# Shaping a minibinder against a Streptomyces HEAT repeat protein

The target is a HEAT repeat-containing protein from Streptomyces.

Target sequence: MGIKPSVQLARMQTFAWDRNWDITGATREDESPTRFSWVTIGGGTGIVYLEDPYIGVNYAVITGDSVDPVAEDIRSALDCWTFEEAVSQATGSPDRDAKIRGIYIGALSASAAERDRLVSTFQRLAGDSDADIRHALLVGIGYVGPDVRLRHIAEGLCDNDPDDEVRRDAELLLEGLGRLEQ

Starting binder sequence: RKNRLFLAAFFFYNILINSGVSDDVLDSFIEFAEELAEEDGDDDGDEIEEVIEELKRMKAEQEEKAARR

Predicted starting complex, target first:
Amino acid sequence: MGIKPSVQLARMQTFAWDRNWDITGATREDESPTRFSWVTIGGGTGIVYLEDPYIGVNYAVITGDSVDPVAEDIRSALDCWTFEEAVSQATGSPDRDAKIRGIYIGALSASAAERDRLVSTFQRLAGDSDADIRHALLVGIGYVGPDVRLRHIAEGLCDNDPDDEVRRDAELLLEGLGRLEQ
Amino acid sequence: RKNRLFLAAFFFYNILINSGVSDDVLDSFIEFAEELAEEDGDDDGDEIEEVIEELKRMKAEQEEKAARR
């Protein structure tokens, strides 16, 4: 789930402390990228917070049991991107950089219930006239991870995209997803 | 070029996020990142090397935790 820049590490740490989450990992202060991980009381749900320098967004990844209740707790207490905000930016912004951020935040913020809409949005963006948007789409598919419908989008770009770099990027994405799935 | 950096960084973070990836998967991502860094004429080489170093730190961390058990 995408985290807005106003939150930052300090607010995330305070939030986790208030809930007595146990720290399970942290990047040292002098090392990059910033990463903190916790587990909830009882150990059922893992939370990893990252400040990602490669796509320029901050986000939390929630795994294990009770994913939806923990996600809702974070969303209600911290300033988070919504999937609606991401889709609006990805499909409606006149600014290329804002569209690209919308793609990344959409990939990171879509819930299981929102996956069909994410796929539909990404299918539409695969036809965008701007090769930089189609590239960002491939990156966004990678951030979602293995999904058969998103893989089919990447396969279409690999086979048919008019831009050589987009075809090469799609090839790299498909190879990487294959390695992840072993 | 920047695309390959982002793809390498993405798979690096997927490993971090999914935690519990096997040593074989982590080695495979390191190998993939090293292959990307070796391509001719690519200005992204230094940035991909940073990803490779982080993946190797993660591998060392996993080995250290395993040795404690």

Every structure here is a computed model, and every binding outcome is a prediction drawn from such models rather than a measurement.

## The binder's first two helices

Round 1 changes the binder's Ser28 to Asn, and predicted binding is unchanged. Neither version settles into a reliable position on the target, so there are no contacts to interpret for this polar swap in helix 2. The starting design remains the current lead.

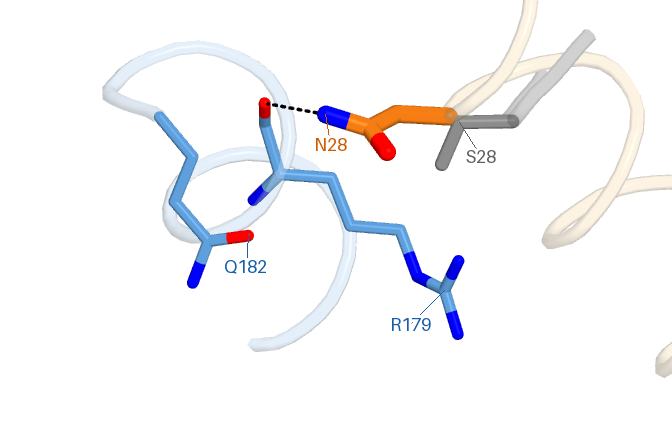
Ser28 to Asn near target Arg179 and Gln182, with the old side chain gray, the new one orange and target residues blue. These views use one predicted model apiece and draw its polar contacts as dashes; the text counts only contacts that most of the models share.

Round 2 pairs Asn3 to Thr with Phe10 to Trp, and the design performs about as well in silico as the current lead. Both sites lie in helix 1. Trp10 rests against the target's Pro33 and Tyr54, while Thr3 only grazes its Arg168 and Leu172. These contacts bring no evident advantage, and neither edit is kept.

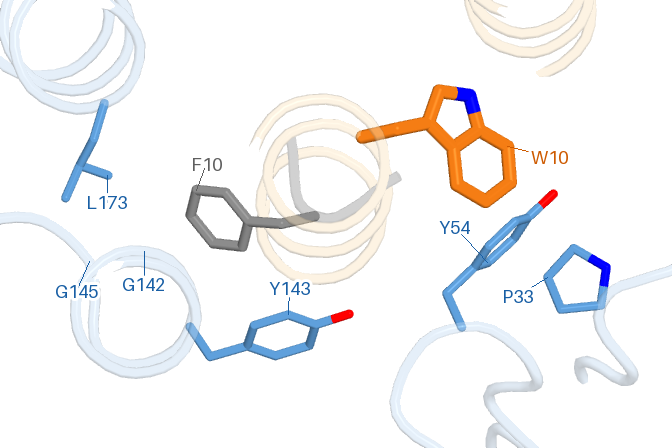
Phe10 to Trp, with target Pro33, Tyr54, Gly142 and Tyr143.

Round 3 combines Phe10 to Ala with Tyr13 to His, and predicted binding is greatly improved. Where the current lead had no dependable placement, Ala10 now sits against the target's Gly142 and Tyr143. His13 packs against target Tyr59 and Tyr143, hydrogen bonding to the former and to the backbone of the latter. Plausibly, the small alanine lets helix 1 approach closely while histidine's polar ring fixes its position, though their contributions cannot be separated. Both edits enter the new lead.

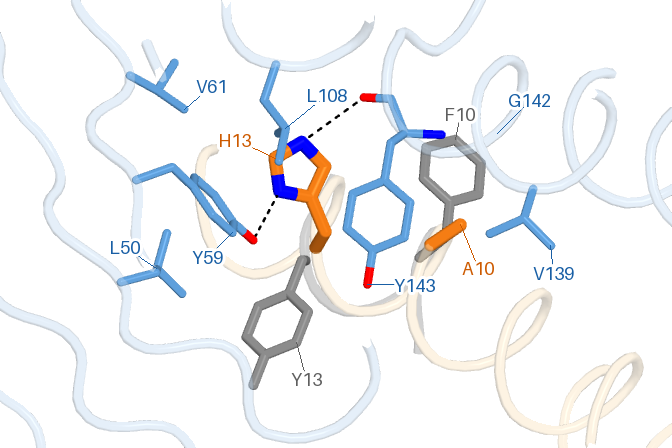
Phe10 to Ala and Tyr13 to His, with target Tyr59, Gly142 and Tyr143.

## Around the target's Gly176 and Arg179

In round 4, Val25 to Gln outperforms the current lead in silico. The valine, in helix 2, had no consistent contact with the target, whereas the longer, polar glutamine brushes target Leu180 and Gln182. Meanwhile, binder Phe29 loses its packing on target Gly176. Such light contacts do not explain the gain well, but Gln25 is carried forward.

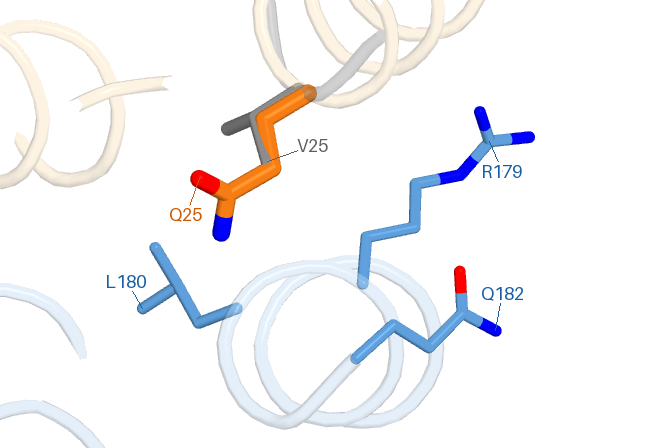
Val25 to Gln, with target Arg179, Leu180 and Gln182.

Round 5 takes Phe32 to Val, and predicted binding is reduced. From helix 2, the phenylalanine covers the target's Glu175, Gly176 and Arg179, but valine reaches only Arg179. Binder Phe29 regains target Gly176, yet binder Phe11 loses target Leu177 and Leu180, and binder Asn3 no longer packs on target Asp169. Glycine leaves a helix surface exposed, and a broad ring probably covers it better than a short branch can. Phe32 stays.

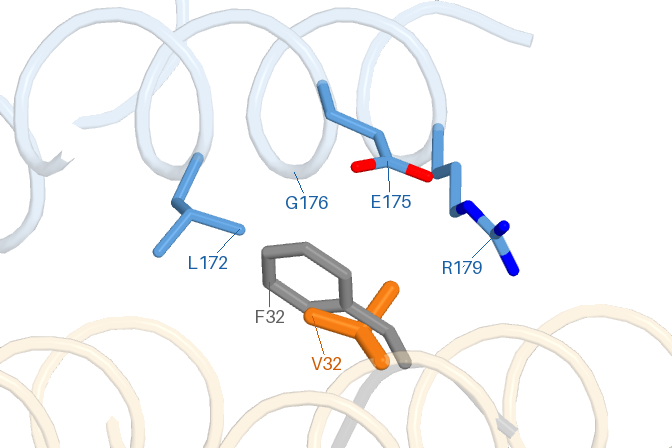
Phe32 to Val, with target Glu175, Gly176 and Arg179.

With Phe11 to Ala and Ser28 to Ala, round 6 underperforms badly in silico. In the current lead, Phe11 of helix 1 lies on a hydrophobic patch formed by target Leu173, Gly176, Leu177 and Leu180. Ser28 hydrogen bonds to target Arg179, with its backbone also taking part. Without the ring and the hydroxyl, the binder no longer docks reliably. Either loss could be responsible, and both edits are dropped.

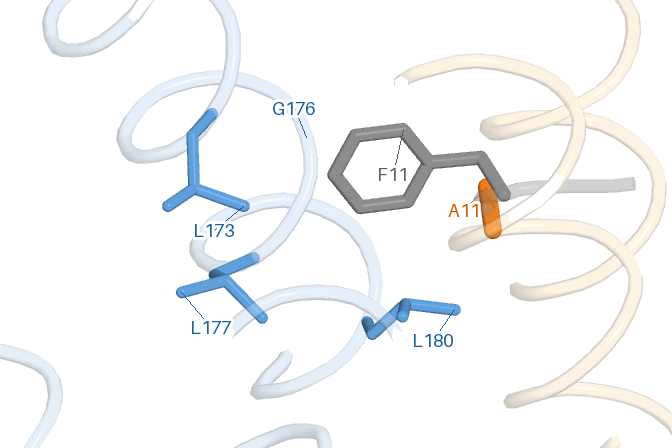
Phe11 to Ala, with target Leu173, Gly176, Leu177 and Leu180.

## Polar contacts and the packing beside them

Round 7 brings His13 to Arg and Glu39 to Leu, and predicted binding is sharply reduced. Arg13 keeps the packing on target Tyr59 and Tyr143 and the bond to the Tyr143 backbone, but loses the hydrogen bond to Tyr59. In a binder loop, Leu39 trades a salt bridge with target Arg168 for packing on target Leu172. Binder Leu7 gains target Val139, while binder Leu16 loses its backbone hydrogen bond to target Arg35 and binder Asn3 its packing on target Asp169. Added hydrophobic contact apparently cannot replace the lost polar pairings, though neither edit can be blamed alone. The current lead stands.

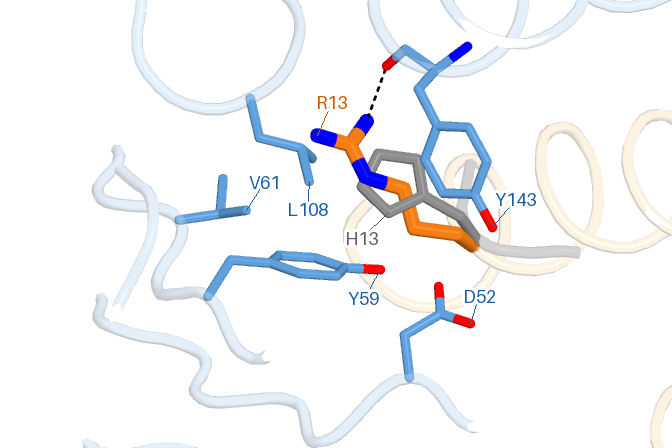
His13 to Arg, with target Tyr59 and Tyr143.

Round 8, Arg4 to Lys with Phe11 to Val, underperforms the current lead in silico. Arg4, in helix 1, forms salt bridges with the target's Glu165 and Asp169. Lysine keeps the Asp169 bridge and the packing on target Leu172, but gives up Glu165, perhaps because its compact charged tip spans less than arginine's. Val11 merely skims target Gly176 and leaves the surrounding leucines. Binder Phe12 picks up target Tyr54, but the losses seem to outweigh it, and neither edit is retained.

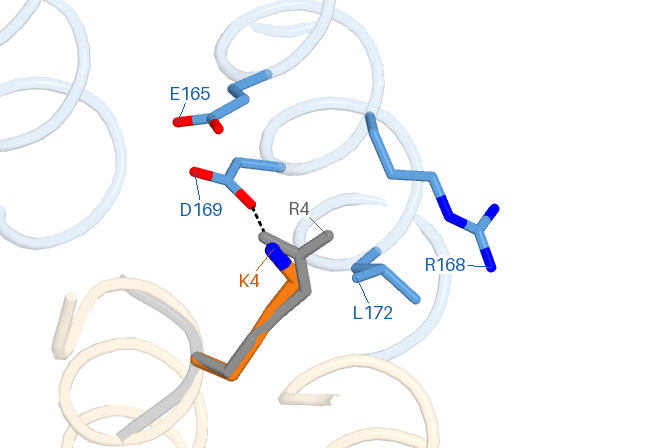
Arg4 to Lys, with target Glu165, Arg168, Asp169 and Leu172.

Round 9 tries Phe32 to Met, and predicted binding is reduced. Methionine touches the same target residues as the ring did and adds Leu172, while binder Arg1 gains target Glu165. However, binder Phe11 again slips off target Leu177 and Leu180, and binder Glu35 loses its salt bridge with target Arg179. Since valine disturbs Phe11 in the same way, the ring at position 32 may also help seat its neighbor. Phe32 is kept.

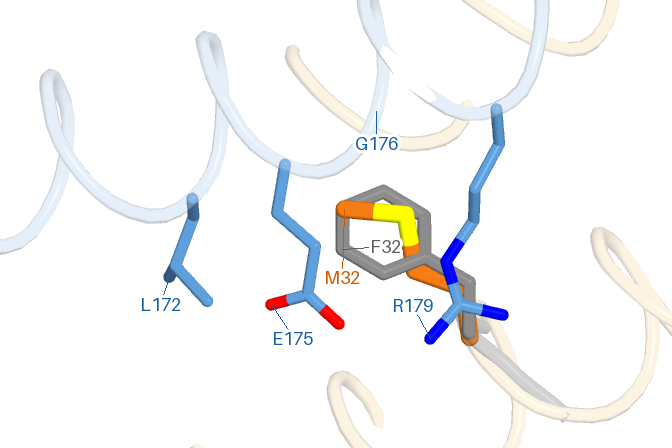
Phe32 to Met, with target Leu172, Glu175, Gly176 and Arg179.

In round 10, Glu31 to Lys and Leu36 to Ser together leave predicted binding far below the current lead's. These helix 2 positions had supplied a salt bridge to target Arg179 and packing on target Leu172, respectively, and neither replacement holds a lasting contact. Lysine carries the same charge as Arg179, and serine is small and polar for a leucine partner. The effects spread to helix 1, where Leu7 gains target Val139 but Arg4 loses its salt bridges and Phe11 loses target Leu177. Both edits are discarded, with their separate costs unknown.

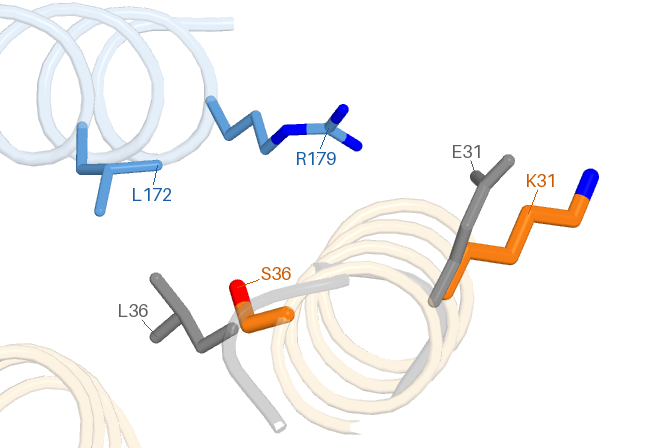
Glu31 to Lys and Leu36 to Ser, with target Leu172 and Arg179.

## Along helix 1 and the flanking charges

Round 11 introduces Asn3 to Trp and Glu54 to Arg, and the design outperforms the current lead in silico. Asn3 hydrogen bonded to target His135 and Asp169. Tryptophan gives up those bonds and spreads over target Asp132, His135, Ala136 and Val139. In helix 3, Glu54 only brushed the target's Glu31 and Ser32, whereas Arg54 forms a salt bridge with that glutamate.

Binder Leu7 also gains target Val139, although binder Glu35 loses its bridge to target Arg179 and binder Arg1 nears the like-charged target Arg96. Broader packing and better charge matching could each account for the gain. Both edits go into the new lead.

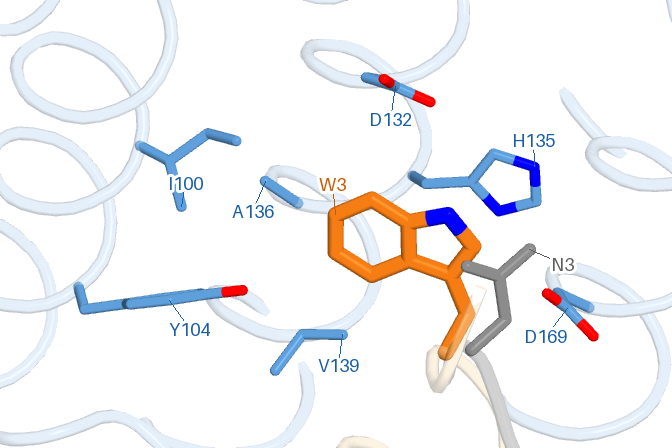
Asn3 to Trp, with target Asp132, His135, Ala136, Val139 and Asp169.

Round 12 shortens Ile17 to Ala, and predicted binding is reduced. Both side chains touch target Val61 from helix 1, so the contact pattern alone does not explain the drop. Isoleucine probably buries more hydrophobic surface against this strand, and it stays.

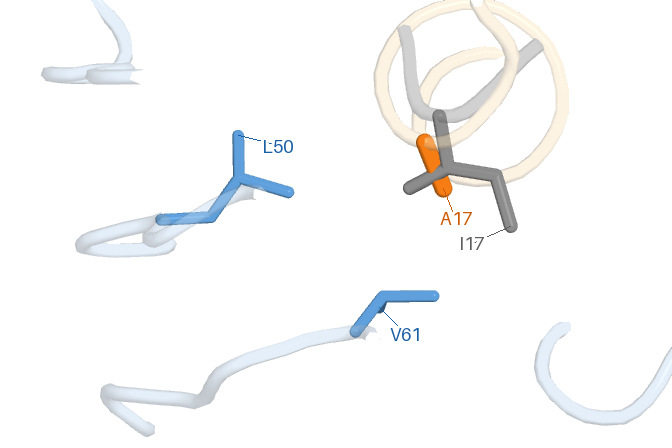
Ile17 to Ala, with target Leu50 and Val61.

Leu7 to Asn, in round 13, underperforms in silico. The leucine, in helix 1, nestles against target Val139, Asp169 and Leu173. Asparagine loses Leu173 and makes only glancing contact with the others. Although similar in size, its polar amide is likely a poor match for this largely hydrophobic spot. The current lead keeps Leu7.

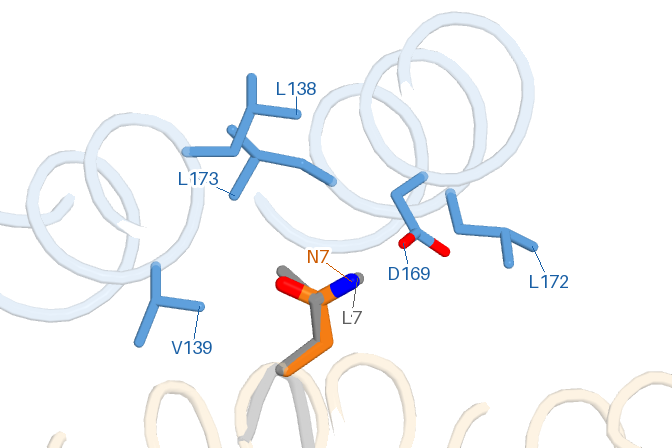
Leu7 to Asn, with target Val139, Asp169 and Leu173.

Round 14 switches the binder's Glu35 to Lys, leaving predicted binding unchanged. In helix 2, the glutamate sat near the like-charged target Glu175. Lysine forms a salt bridge with that residue but comes close to target Arg168. On a surface of mixed charge, one repulsion may simply replace another. The edit is not adopted.

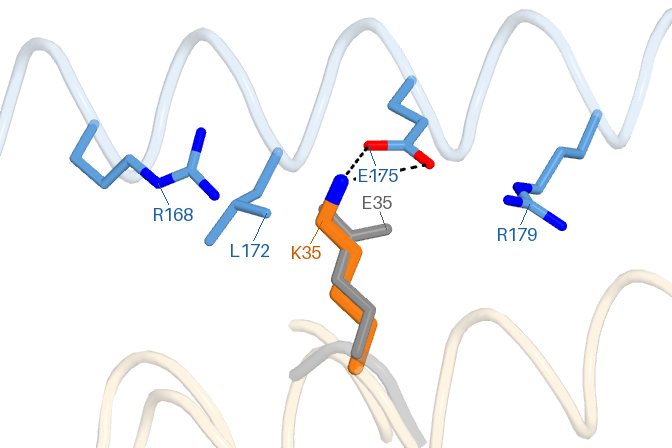
Glu35 to Lys, with target Arg168 and Glu175.

Round 15 enlarges Ala10 to Leu, and the design underperforms the current lead in silico by a wide margin. Leucine still meets target Gly142 and Tyr143, but binder Leu7 loses target Val139 and binder Phe11 loses target Leu173. Binder Arg54 swaps its bridge to target Glu31 for a hydrogen bond to target Tyr54, and binder Glu35 regains target Arg179. The extra bulk seems to prop helix 1 away from the surface, consistent with the weaker predictions for the designs carrying Phe or Trp here. Ala10 remains.

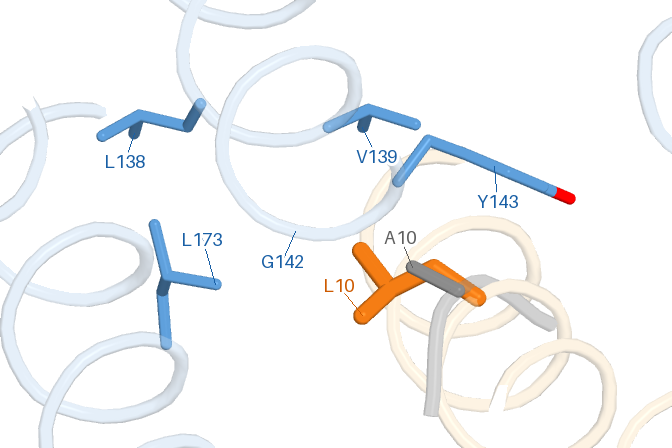
Ala10 to Leu, with target Val139, Gly142, Tyr143 and Leu173.

Round 16 trims the binder's Glu31 to Asp, and predicted binding holds steady. The shorter acid loses the salt bridge with target Arg179 and only just reaches it. That bridge therefore appears to contribute little by itself in this design. The current lead keeps Glu31.

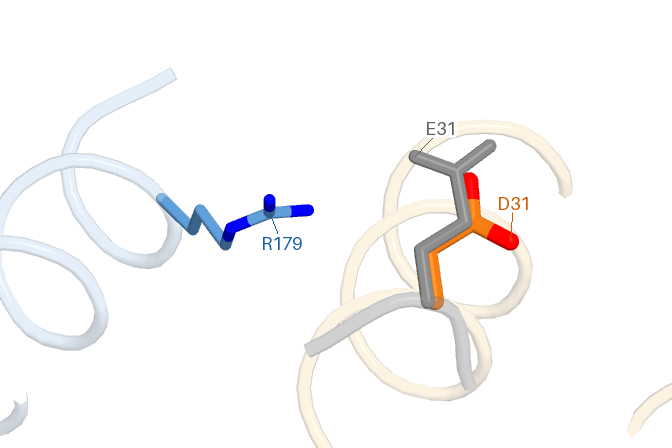
Binder Glu31 to Asp, with target Arg179.

## What this target wants from a binder

The best design overall comes from round 11 and carries Asn3 to Trp, Phe10 to Ala, Tyr13 to His, Val25 to Gln and Glu54 to Arg. Its predicted binding is greatly improved over the start, and its interface is modeled with confidence.

Final binder sequence: RKWRLFLAAAFFHNILINSGVSDDQLDSFIEFAEELAEEDGDDDGDEIEEVIERLKRMKAEQEEKAARR

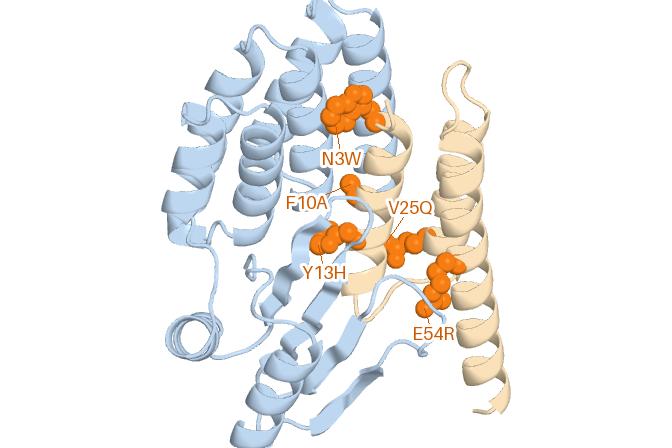
The final complex, with the target pale blue, the binder pale orange and side chains that differ from the start as orange spheres.

The predictions favor a closely seated helix 1, with a very small side chain at binder position 10 against target Gly142 and Tyr143. Around it they favor substantial hydrophobic residues: Leu7 between target Val139 and Leu173, Ile17 on target Val61, and Phe32 from helix 2 over target Gly176. Single edits support each of these.

Paired edits give less certain support to binder Phe11 on the target's leucine patch, Leu36 on target Leu172, Trp3 over target His135 and Val139, and His13 hydrogen bonding to target Tyr59 and Tyr143. The same caution applies to binder Ser28 at target Arg179 and to the charge pairs: binder Arg4 with target Glu165 and Asp169, binder Glu39 with target Arg168, and binder Arg54 with target Glu31. Binder Gln25 is favored for reasons that remain unclear.

The models argue against bulk at binder position 10, a polar residue at 7, and smaller or non-aromatic replacements for the phenylalanines at 11 and 32. They also suggest caution about chasing individual salt bridges from binder positions 31 and 35, where losing or gaining one leaves predicted binding unchanged.